The nanobody in this tutorial covers a broad face of a DZANK-type domain-containing protein from a Chloroflexota bacterium. That surface includes one side of a helix, a neighboring strand rich in aromatic residues, and the loops around them. All structures and outcomes here come from a structure prediction model, and none has been tested experimentally.

Target sequence: MQTCTICNALSPDTATHCVNCQSDLREYSSTSVALKRFRSNPRVKYVRITVAHNCCPACREREGAYSKDDAPRLPVEGCSSQHGCRCFYQPFLEDLYP

Starting nanobody: EVQLQASGGGLVQPGGSLRLSCAASGITSEIYMESWYRQAPGKQREVVATIIFDGITNYQDSVEGRFTISRDMAKNTVYLQMNSLKPEDTAVYFCNALVFDDELTDYWGQGTQVTVSS

Predicted structure:
Amino acid sequence: MQTCTICNALSPDTATHCVNCQSDLREYSSTSVALKRFRSNPRVKYVRITVAHNCCPACREREGAYSKDDAPRLPVEGCSSQHGCRCFYQPFLEDLYP
Amino acid sequence: EVQLQASGGGLVQPGGSLRLSCAASGITSEIYMESWYRQAPGKQREVVATIIFDGITNYQDSVEGRFTISRDMAKNTVYLQMNSLKPEDTAVYFCNALVFDDELTDYWGQGTQVTVSS
């Protein structure tokens, strides 16, 4: 499921527009907004796609670290998970860890 | 100023349960994600559980099915329910929050000791 940041409604992973407010989910989904914020922040070096323990093969294939400009979109295309893609971006910052 | 206060650690027998709490104060921006880490003596700090702002959760393989991360938005508090505890879960547990402020800042709580021994 995709969360719309404009109206907070959930839409299927395959939707391109929010089922409630028709906003473009490529721009306004929670994962899209998060990625845009990471791309615009100079402290972010790369992002990791983190997958669920029991993720589907498509999600497993996407796991890993990417430059912030090359990270693939979420939800993962072709995800067969019963409740939709559960992958998320994890940013890596300069001096991130103590 | 943002502060995270972790609590709820203690000594417990194998198979027992503990609930850790991480109370946040001073947060004025959206939190992107909150995590629990642990560090055993002589080992690297490792992520145990994560919850992100839209409610998605993720767990280290060794704790999947035994630990549950949850969030009380009204109290700005994150919990780690730890069930079926094992001696290998013995560590200092730390909470972390990554905040969407202008600097994209991560904040750390002080650790709380969890000891699992017979």

Numbering runs sequentially along each chain, without an antibody scheme. Each variant is built on, and compared with, the best design so far, called the current lead. Swaps are always in the binder, and the residues they touch are the target's.

Problem: Asp102 in CDR3 only grazes the target's Asn41. What does D102E do?

Solution: Predicted affinity holds steady, and the lead stays. The longer glutamate still just brushes Asn41.

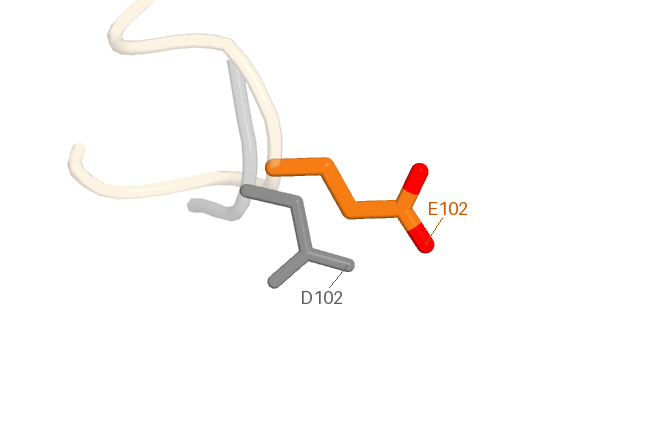
D102E has no target residue close enough to draw; close-ups show old side chains in gray, new ones in orange and target residues in blue. These views use one predicted model apiece and draw its polar contacts as dashes; the discussion ignores those that don't recur across predictions.

Problem: Tyr32 in CDR1 rests against the target's Ala34, Phe38 and Tyr89 and hydrogen-bonds to the Tyr89 backbone. Thr105 in CDR3 skims Arg43. How do Y32I and T105K fare?

Solution: Computed binding drops sharply, and the model cannot place the binder reliably. Losing the ring or putting lysine near an arginine could each be responsible.

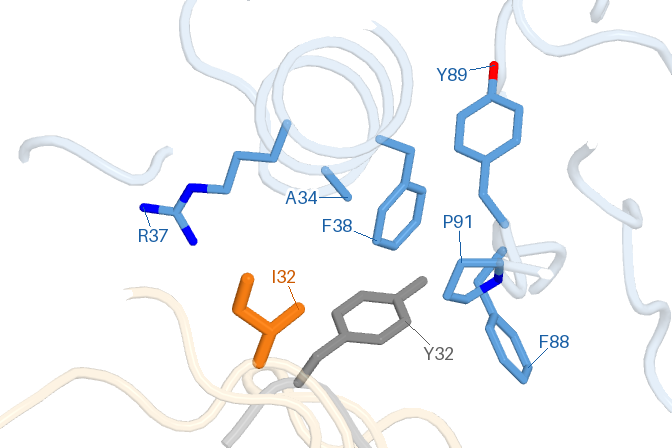
Y32I is shown with the target's Ala34, Phe38 and Tyr89.

Problem: Y32F keeps the ring that meets the target's Ala34, Phe38 and Tyr89 but removes its hydroxyl. What follows?

Solution: Predicted affinity falls. Phenylalanine still touches Ala34 and Phe38 but loses Tyr89, suggesting that the hydroxyl anchors the ring to the strand's backbone.

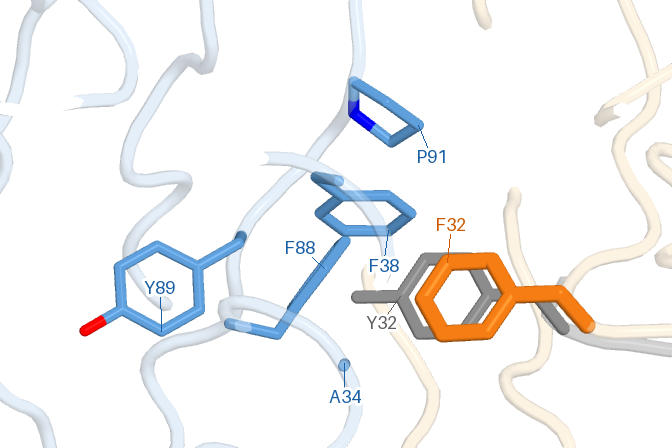
Y32F sits among the target's Ala34, Phe38 and Tyr89.

Problem: Leu104 in CDR3 contacts the target's Phe38 and Leu93, while its backbone bonds to Arg43. What if L104R accompanies Y32Q at the tyrosine beside Phe38 and Tyr89?

Solution: The predicted loss is large, with no trustworthy binding arrangement. Both swaps put polar groups against a hydrophobic patch, so either may be at fault.

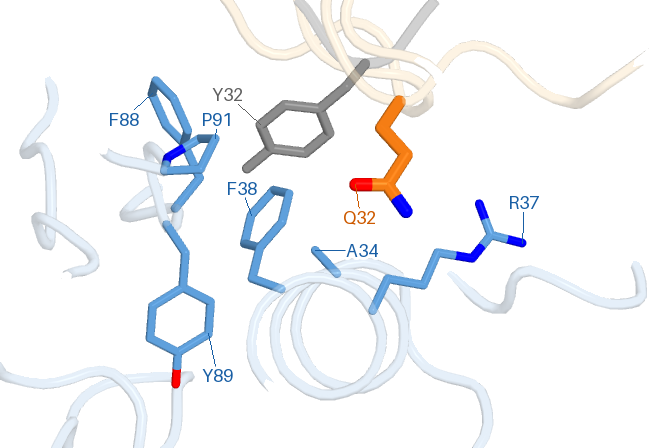
Y32Q appears with the target's Ala34, Phe38 and Tyr89.

Problem: Asp54 in CDR2 hydrogen-bonds to the target's Ser30, as Tyr32 does to Tyr89. What comes of Y32S with D54S?

Solution: The pair is predicted to destabilize the complex severely, and the binder's position becomes uncertain. Serine is probably too short to replace tyrosine, though the effect of D54S cannot be separated.

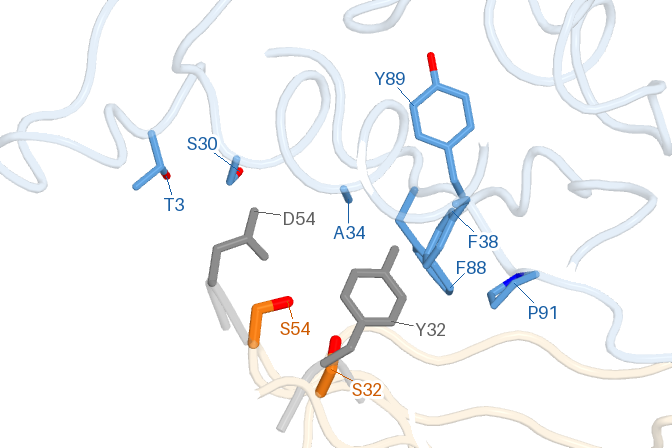
Y32S and D54S are drawn with the target's Ser30, Phe38 and Tyr89.

Problem: In CDR2, Phe53 leans on the target's Ser30, and Ile56 on Arg86 and Phe88. How do F53Q and I56P compare?

Solution: They are expected to hurt. Gln53 finds no stable partner and Pro56 hardly reaches Arg86, so reduced packing is a likely cause.

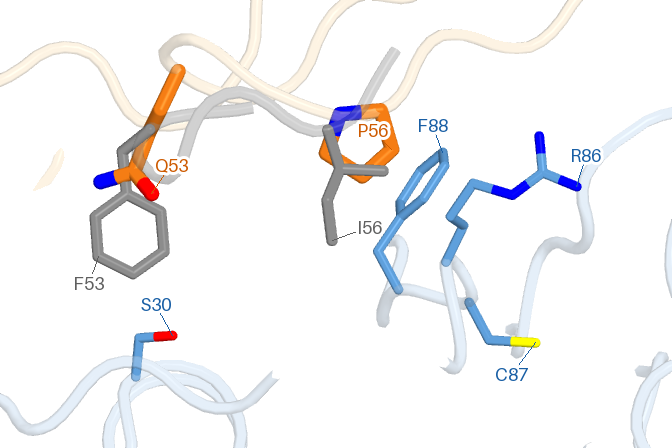
F53Q and I56P are shown with the target's Ser30, Arg86 and Phe88.

Problem: Asp106 in CDR3 lightly touches the target's Leu96. What happens when D106M joins Y32H at the ring bonded to Tyr89?

Solution: Computed binding goes down. Met106 reaches Tyr97, but His32 only skims Ala34 and Phe38 and lacks the Tyr89 bond, which may outweigh the new contact.

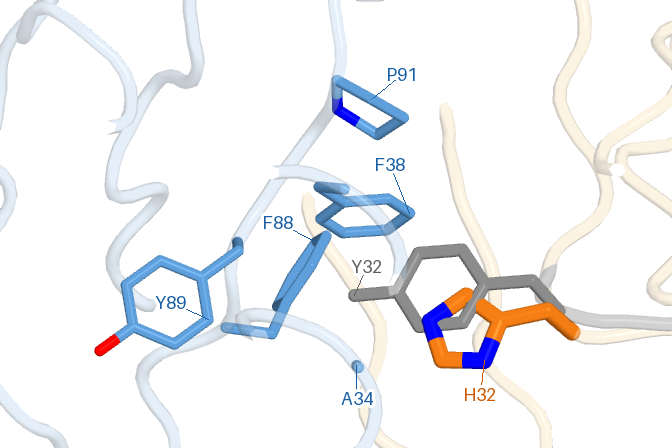
Y32H lies near the target's Ala34, Phe38 and Tyr89.

Problem: Phe53 touches the target's helix at Ser30. What does the larger ring of F53W do?

Solution: Predicted affinity rises substantially, and this variant becomes the current lead. Tryptophan spans Ser30, Val33 and Ala34, probably burying more of the helix face. Elsewhere, the binder's Glu103 gains a salt bridge to Arg43.

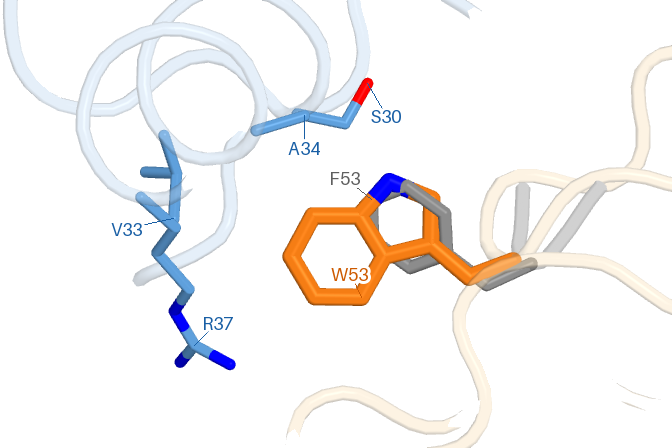
F53W is drawn with the target's Ser30, Val33, Ala34 and Arg37.

Problem: Ile52 in CDR2 sits against the target's Phe88, while Asp106 now has no lasting contact. What do I52V and D106A bring?

Solution: A predicted gain follows, and both swaps carry forward. Val52 keeps Phe88, Ala106 meets Leu96, and the binder's Trp108 bonds to the Asp95 backbone, although Glu103 loses its salt bridge. Removing an acid near the target's Asp95 may help, but neither swap is tested alone.

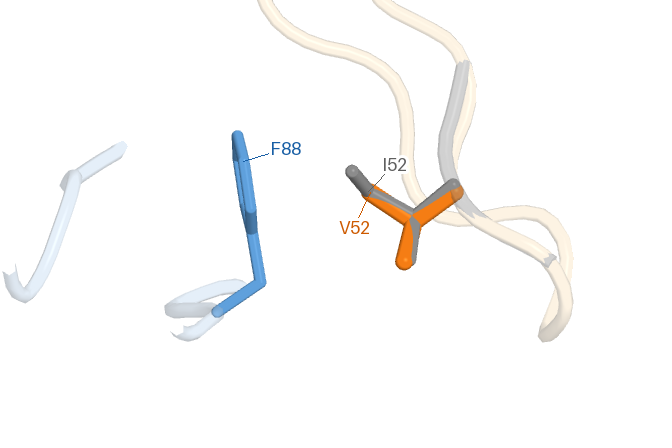
I52V appears beside the target's Phe88.

Problem: Asp102 still only brushes the target's Asn41. How does D102Y fare?

Solution: Computed binding is essentially unchanged, so the lead stays. Tyrosine gets no better hold on Asn41, suggesting that this side chain lies mostly outside the interface.

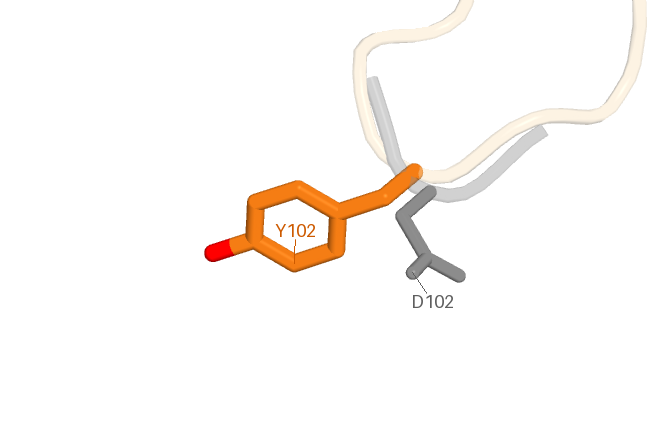
D102Y is shown with no target residue in drawing range.

Problem: Asp54 touches the target's Thr3 and Ser30 and hydrogen-bonds to the latter. What is the effect of D54H?

Solution: It is predicted to destabilize the complex. Histidine adds Thr5 and trades the Ser30 bond for one to Asn8, while CDR3 loses contacts with Arg43 and Leu96. The bulkier residue may shift the whole binder.

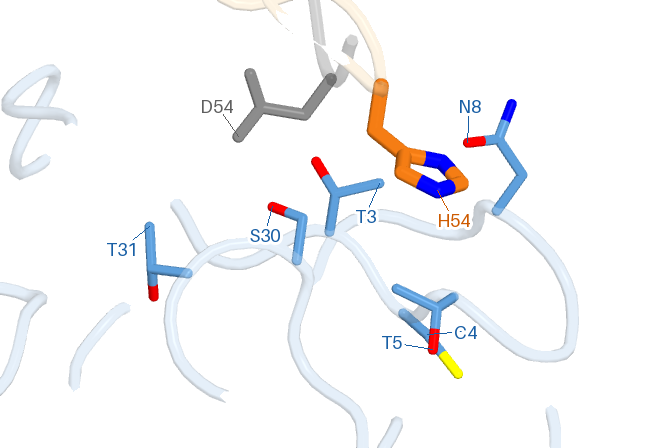
D54H is drawn with the target's Thr3, Thr5, Asn8 and Ser30.

Problem: In CDR3, Leu98 rests on the target's Pro91 and Ala106 on Leu96. What do L98P and A106I do?

Solution: Predicted affinity falls. Ile106 reaches both Leu93 and Leu96, but Pro98 loses touch with the target and the binder's Glu103 loses its backbone bond to Arg43. Proline may distort the loop, though crowding by isoleucine is also possible.

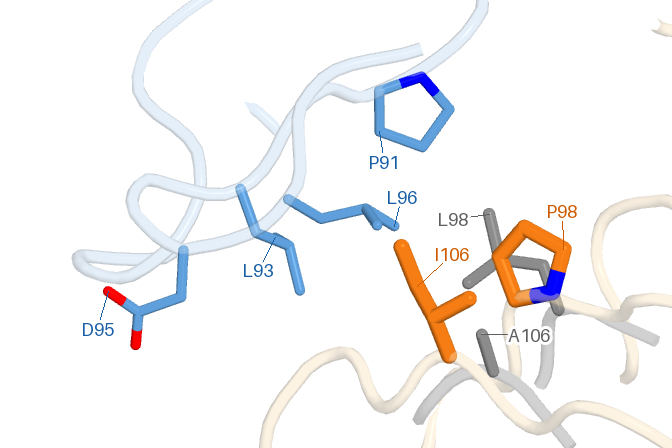
L98P and A106I appear with the target's Pro91, Leu93 and Leu96.

Problem: Glu103 in CDR3 bonds through its backbone to the target's Arg43. Where does E103S leave the design?

Solution: Computed binding stays level, and the swap is not kept. Serine makes the same backbone bond, so the acid appears dispensable.

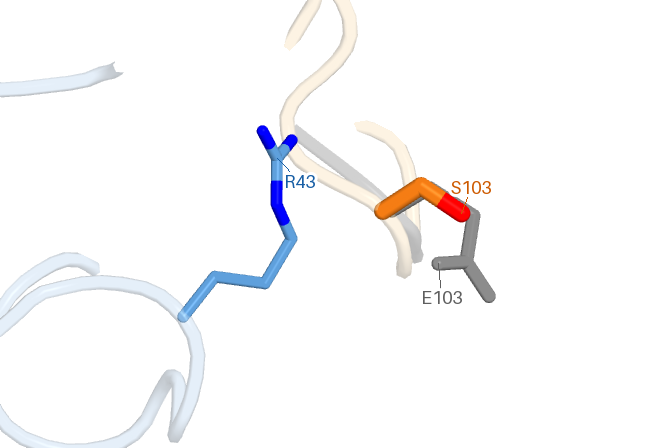
E103S is shown beside the target's Arg43.

Problem: Glu30 in CDR1 forms a salt bridge with the target's Arg37. What does E30L do?

Solution: Predicted affinity hardly moves, and the lead stands. Leu30 makes no steady contact, but the binder's Phe100 gains a backbone bond to Arg37. That may compensate, or the bridge may contribute little.

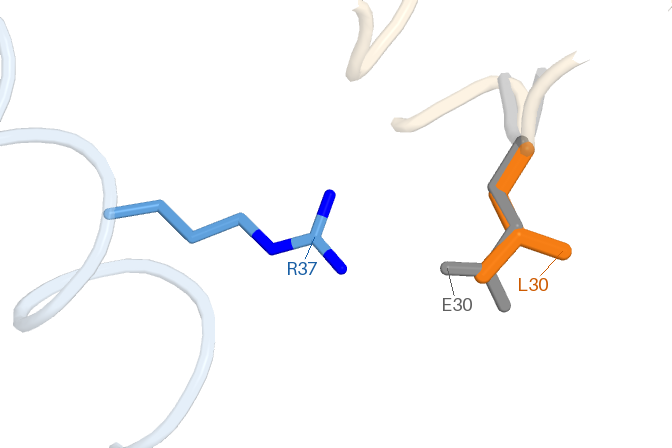
E30L is drawn with the target's Arg37.

Problem: Glu34 in CDR1 has no regular target partner, and Ile56 now touches only the target's Arg86. How do E34M and I56N fare?

Solution: Together they are expected to help, and they enter the current lead. Asn56 contacts Arg86 and Phe88, while Met34 stays clear of the target. The binder's Met33 and Tyr37 engage Leu96, and Trp53 bonds to the Ser30 backbone. This suggests a subtle reseating that cannot be credited to either swap alone.

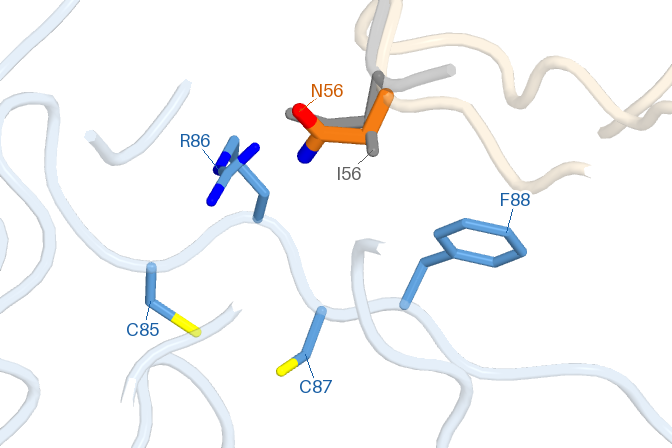
I56N appears with the target's Arg86 and Phe88.

Problem: Asn58 in CDR2 touches the target's Thr50 and Phe88 and bonds to the Val51 backbone. The backbone of Asp101 in CDR3 bonds to Arg37. What follows from N58L with D101K?

Solution: Computed binding goes down steeply. Leu58 keeps the packing without the bond, and Lys101 loses Arg37. Repulsion between lysine and arginine is plausible, as is a poor fit for leucine.

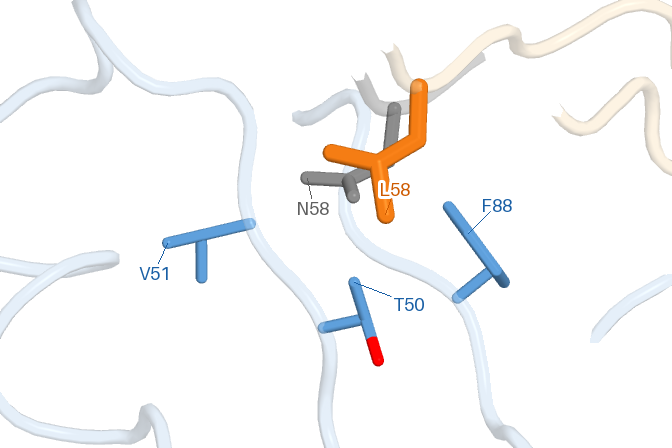
N58L is shown with the target's Thr50, Val51 and Phe88.

Problem: Tyr32 still contacts the target's Ala34, Phe38 and Tyr89. What does Y32H do by itself on this lead?

Solution: It brings a large predicted loss. Histidine retains only Phe38, and the binder's Trp53 loses its Ser30 bond and Val33 contact. The shorter ring apparently cannot bridge helix and strand.

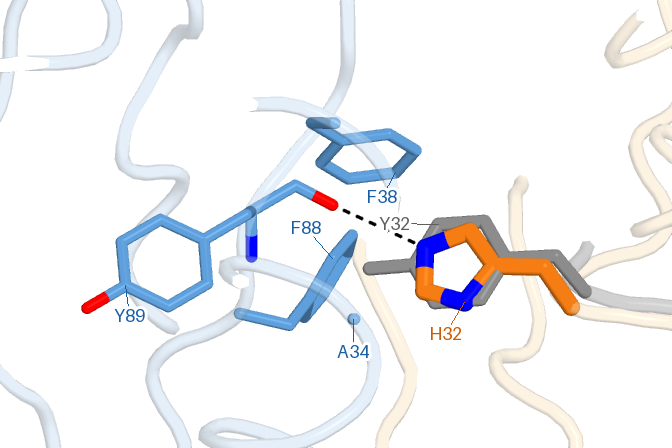
Y32H is drawn with the target's Ala34, Phe38 and Tyr89.

Problem: N58D puts an acid in place of the amide bonded to the target's Val51. What is the result?

Solution: Predicted affinity is about the same, and the lead stays. Aspartate keeps Thr50 and Phe88 without the Val51 bond, so losing that bond probably does not by itself explain the N58L and D101K result.

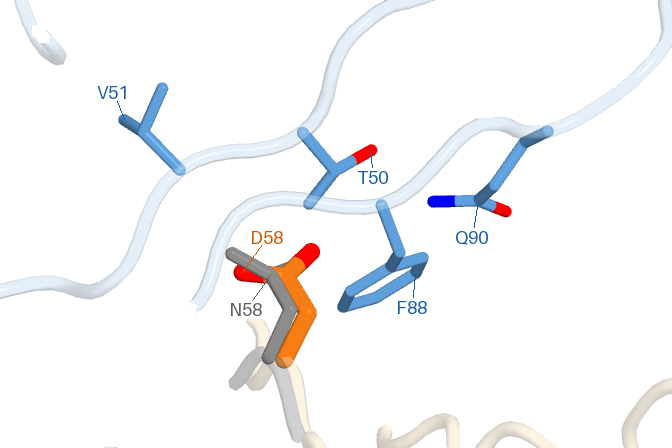
N58D sits by the target's Thr50, Val51 and Phe88.

Problem: Thr57 in CDR2 grazes the target's Ala52 and Phe88. Leu104 touches Phe38, Asn41 and Leu93, with a backbone bond to Arg43. What do T57G and L104V do?

Solution: Computed binding shows no real change, and neither is kept. Gly57 remains marginal. Val104 gives up Leu93 but preserves the other contacts, so a smaller hydrophobic residue seems adequate.

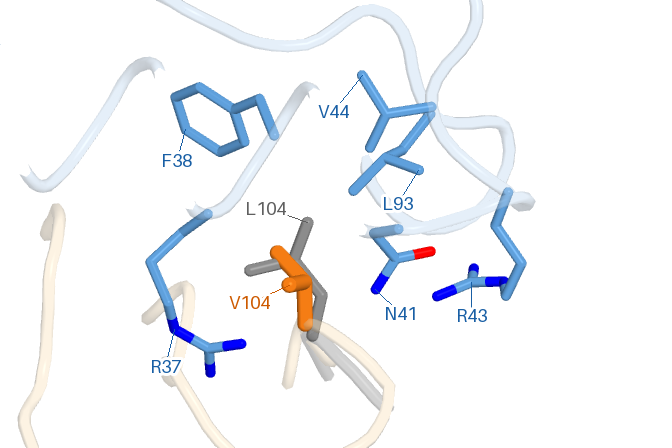
L104V appears with the target's Phe38, Asn41, Arg43 and Leu93.

The best design carries E34M, I52V, F53W, I56N and D106A. Its predicted affinity is far above the start's, and its interface is modelled with confidence.

Final nanobody: EVQLQASGGGLVQPGGSLRLSCAASGITSEIYMMSWYRQAPGKQREVVATIVWDGNTNYQDSVEGRFTISRDMAKNTVYLQMNSLKPEDTAVYFCNALVFDDELTAYWGQGTQVTVSS

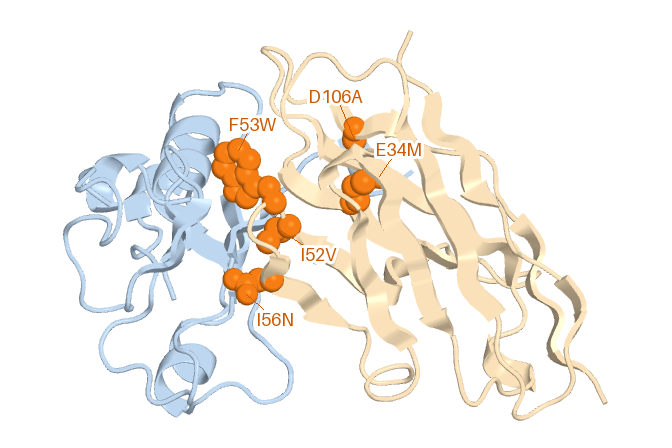
The final complex shows the target in pale blue, the binder in pale orange and the changed side chains as orange spheres.

The predictions favor aromatic coverage of the target's helix. Binder position 32 wants tyrosine, which packs against Ala34 and Phe38 while bonding to the Tyr89 backbone. Position 53 does best with tryptophan over Ser30 and Val33, next to an Asp54 that bonds to Ser30.

Compact residues such as the binder's Val52, Asn56 and Asn58 suit the target's Phe88. In CDR3, hydrophobic side chains at 98, 100 and 104, with alanine at 106, cover the target's patch from Phe38 to Leu96, while the loop's backbone bonds to Arg37, Asn41 and Arg43. The binder's side chains at 30, 102 and 103 appear tolerant of change.

Avoid replacing Tyr32 or putting histidine at 54. Prolines at 56 or 98 and positive charges at 101, 104 or 105 also deserve caution, although each appears only alongside another swap.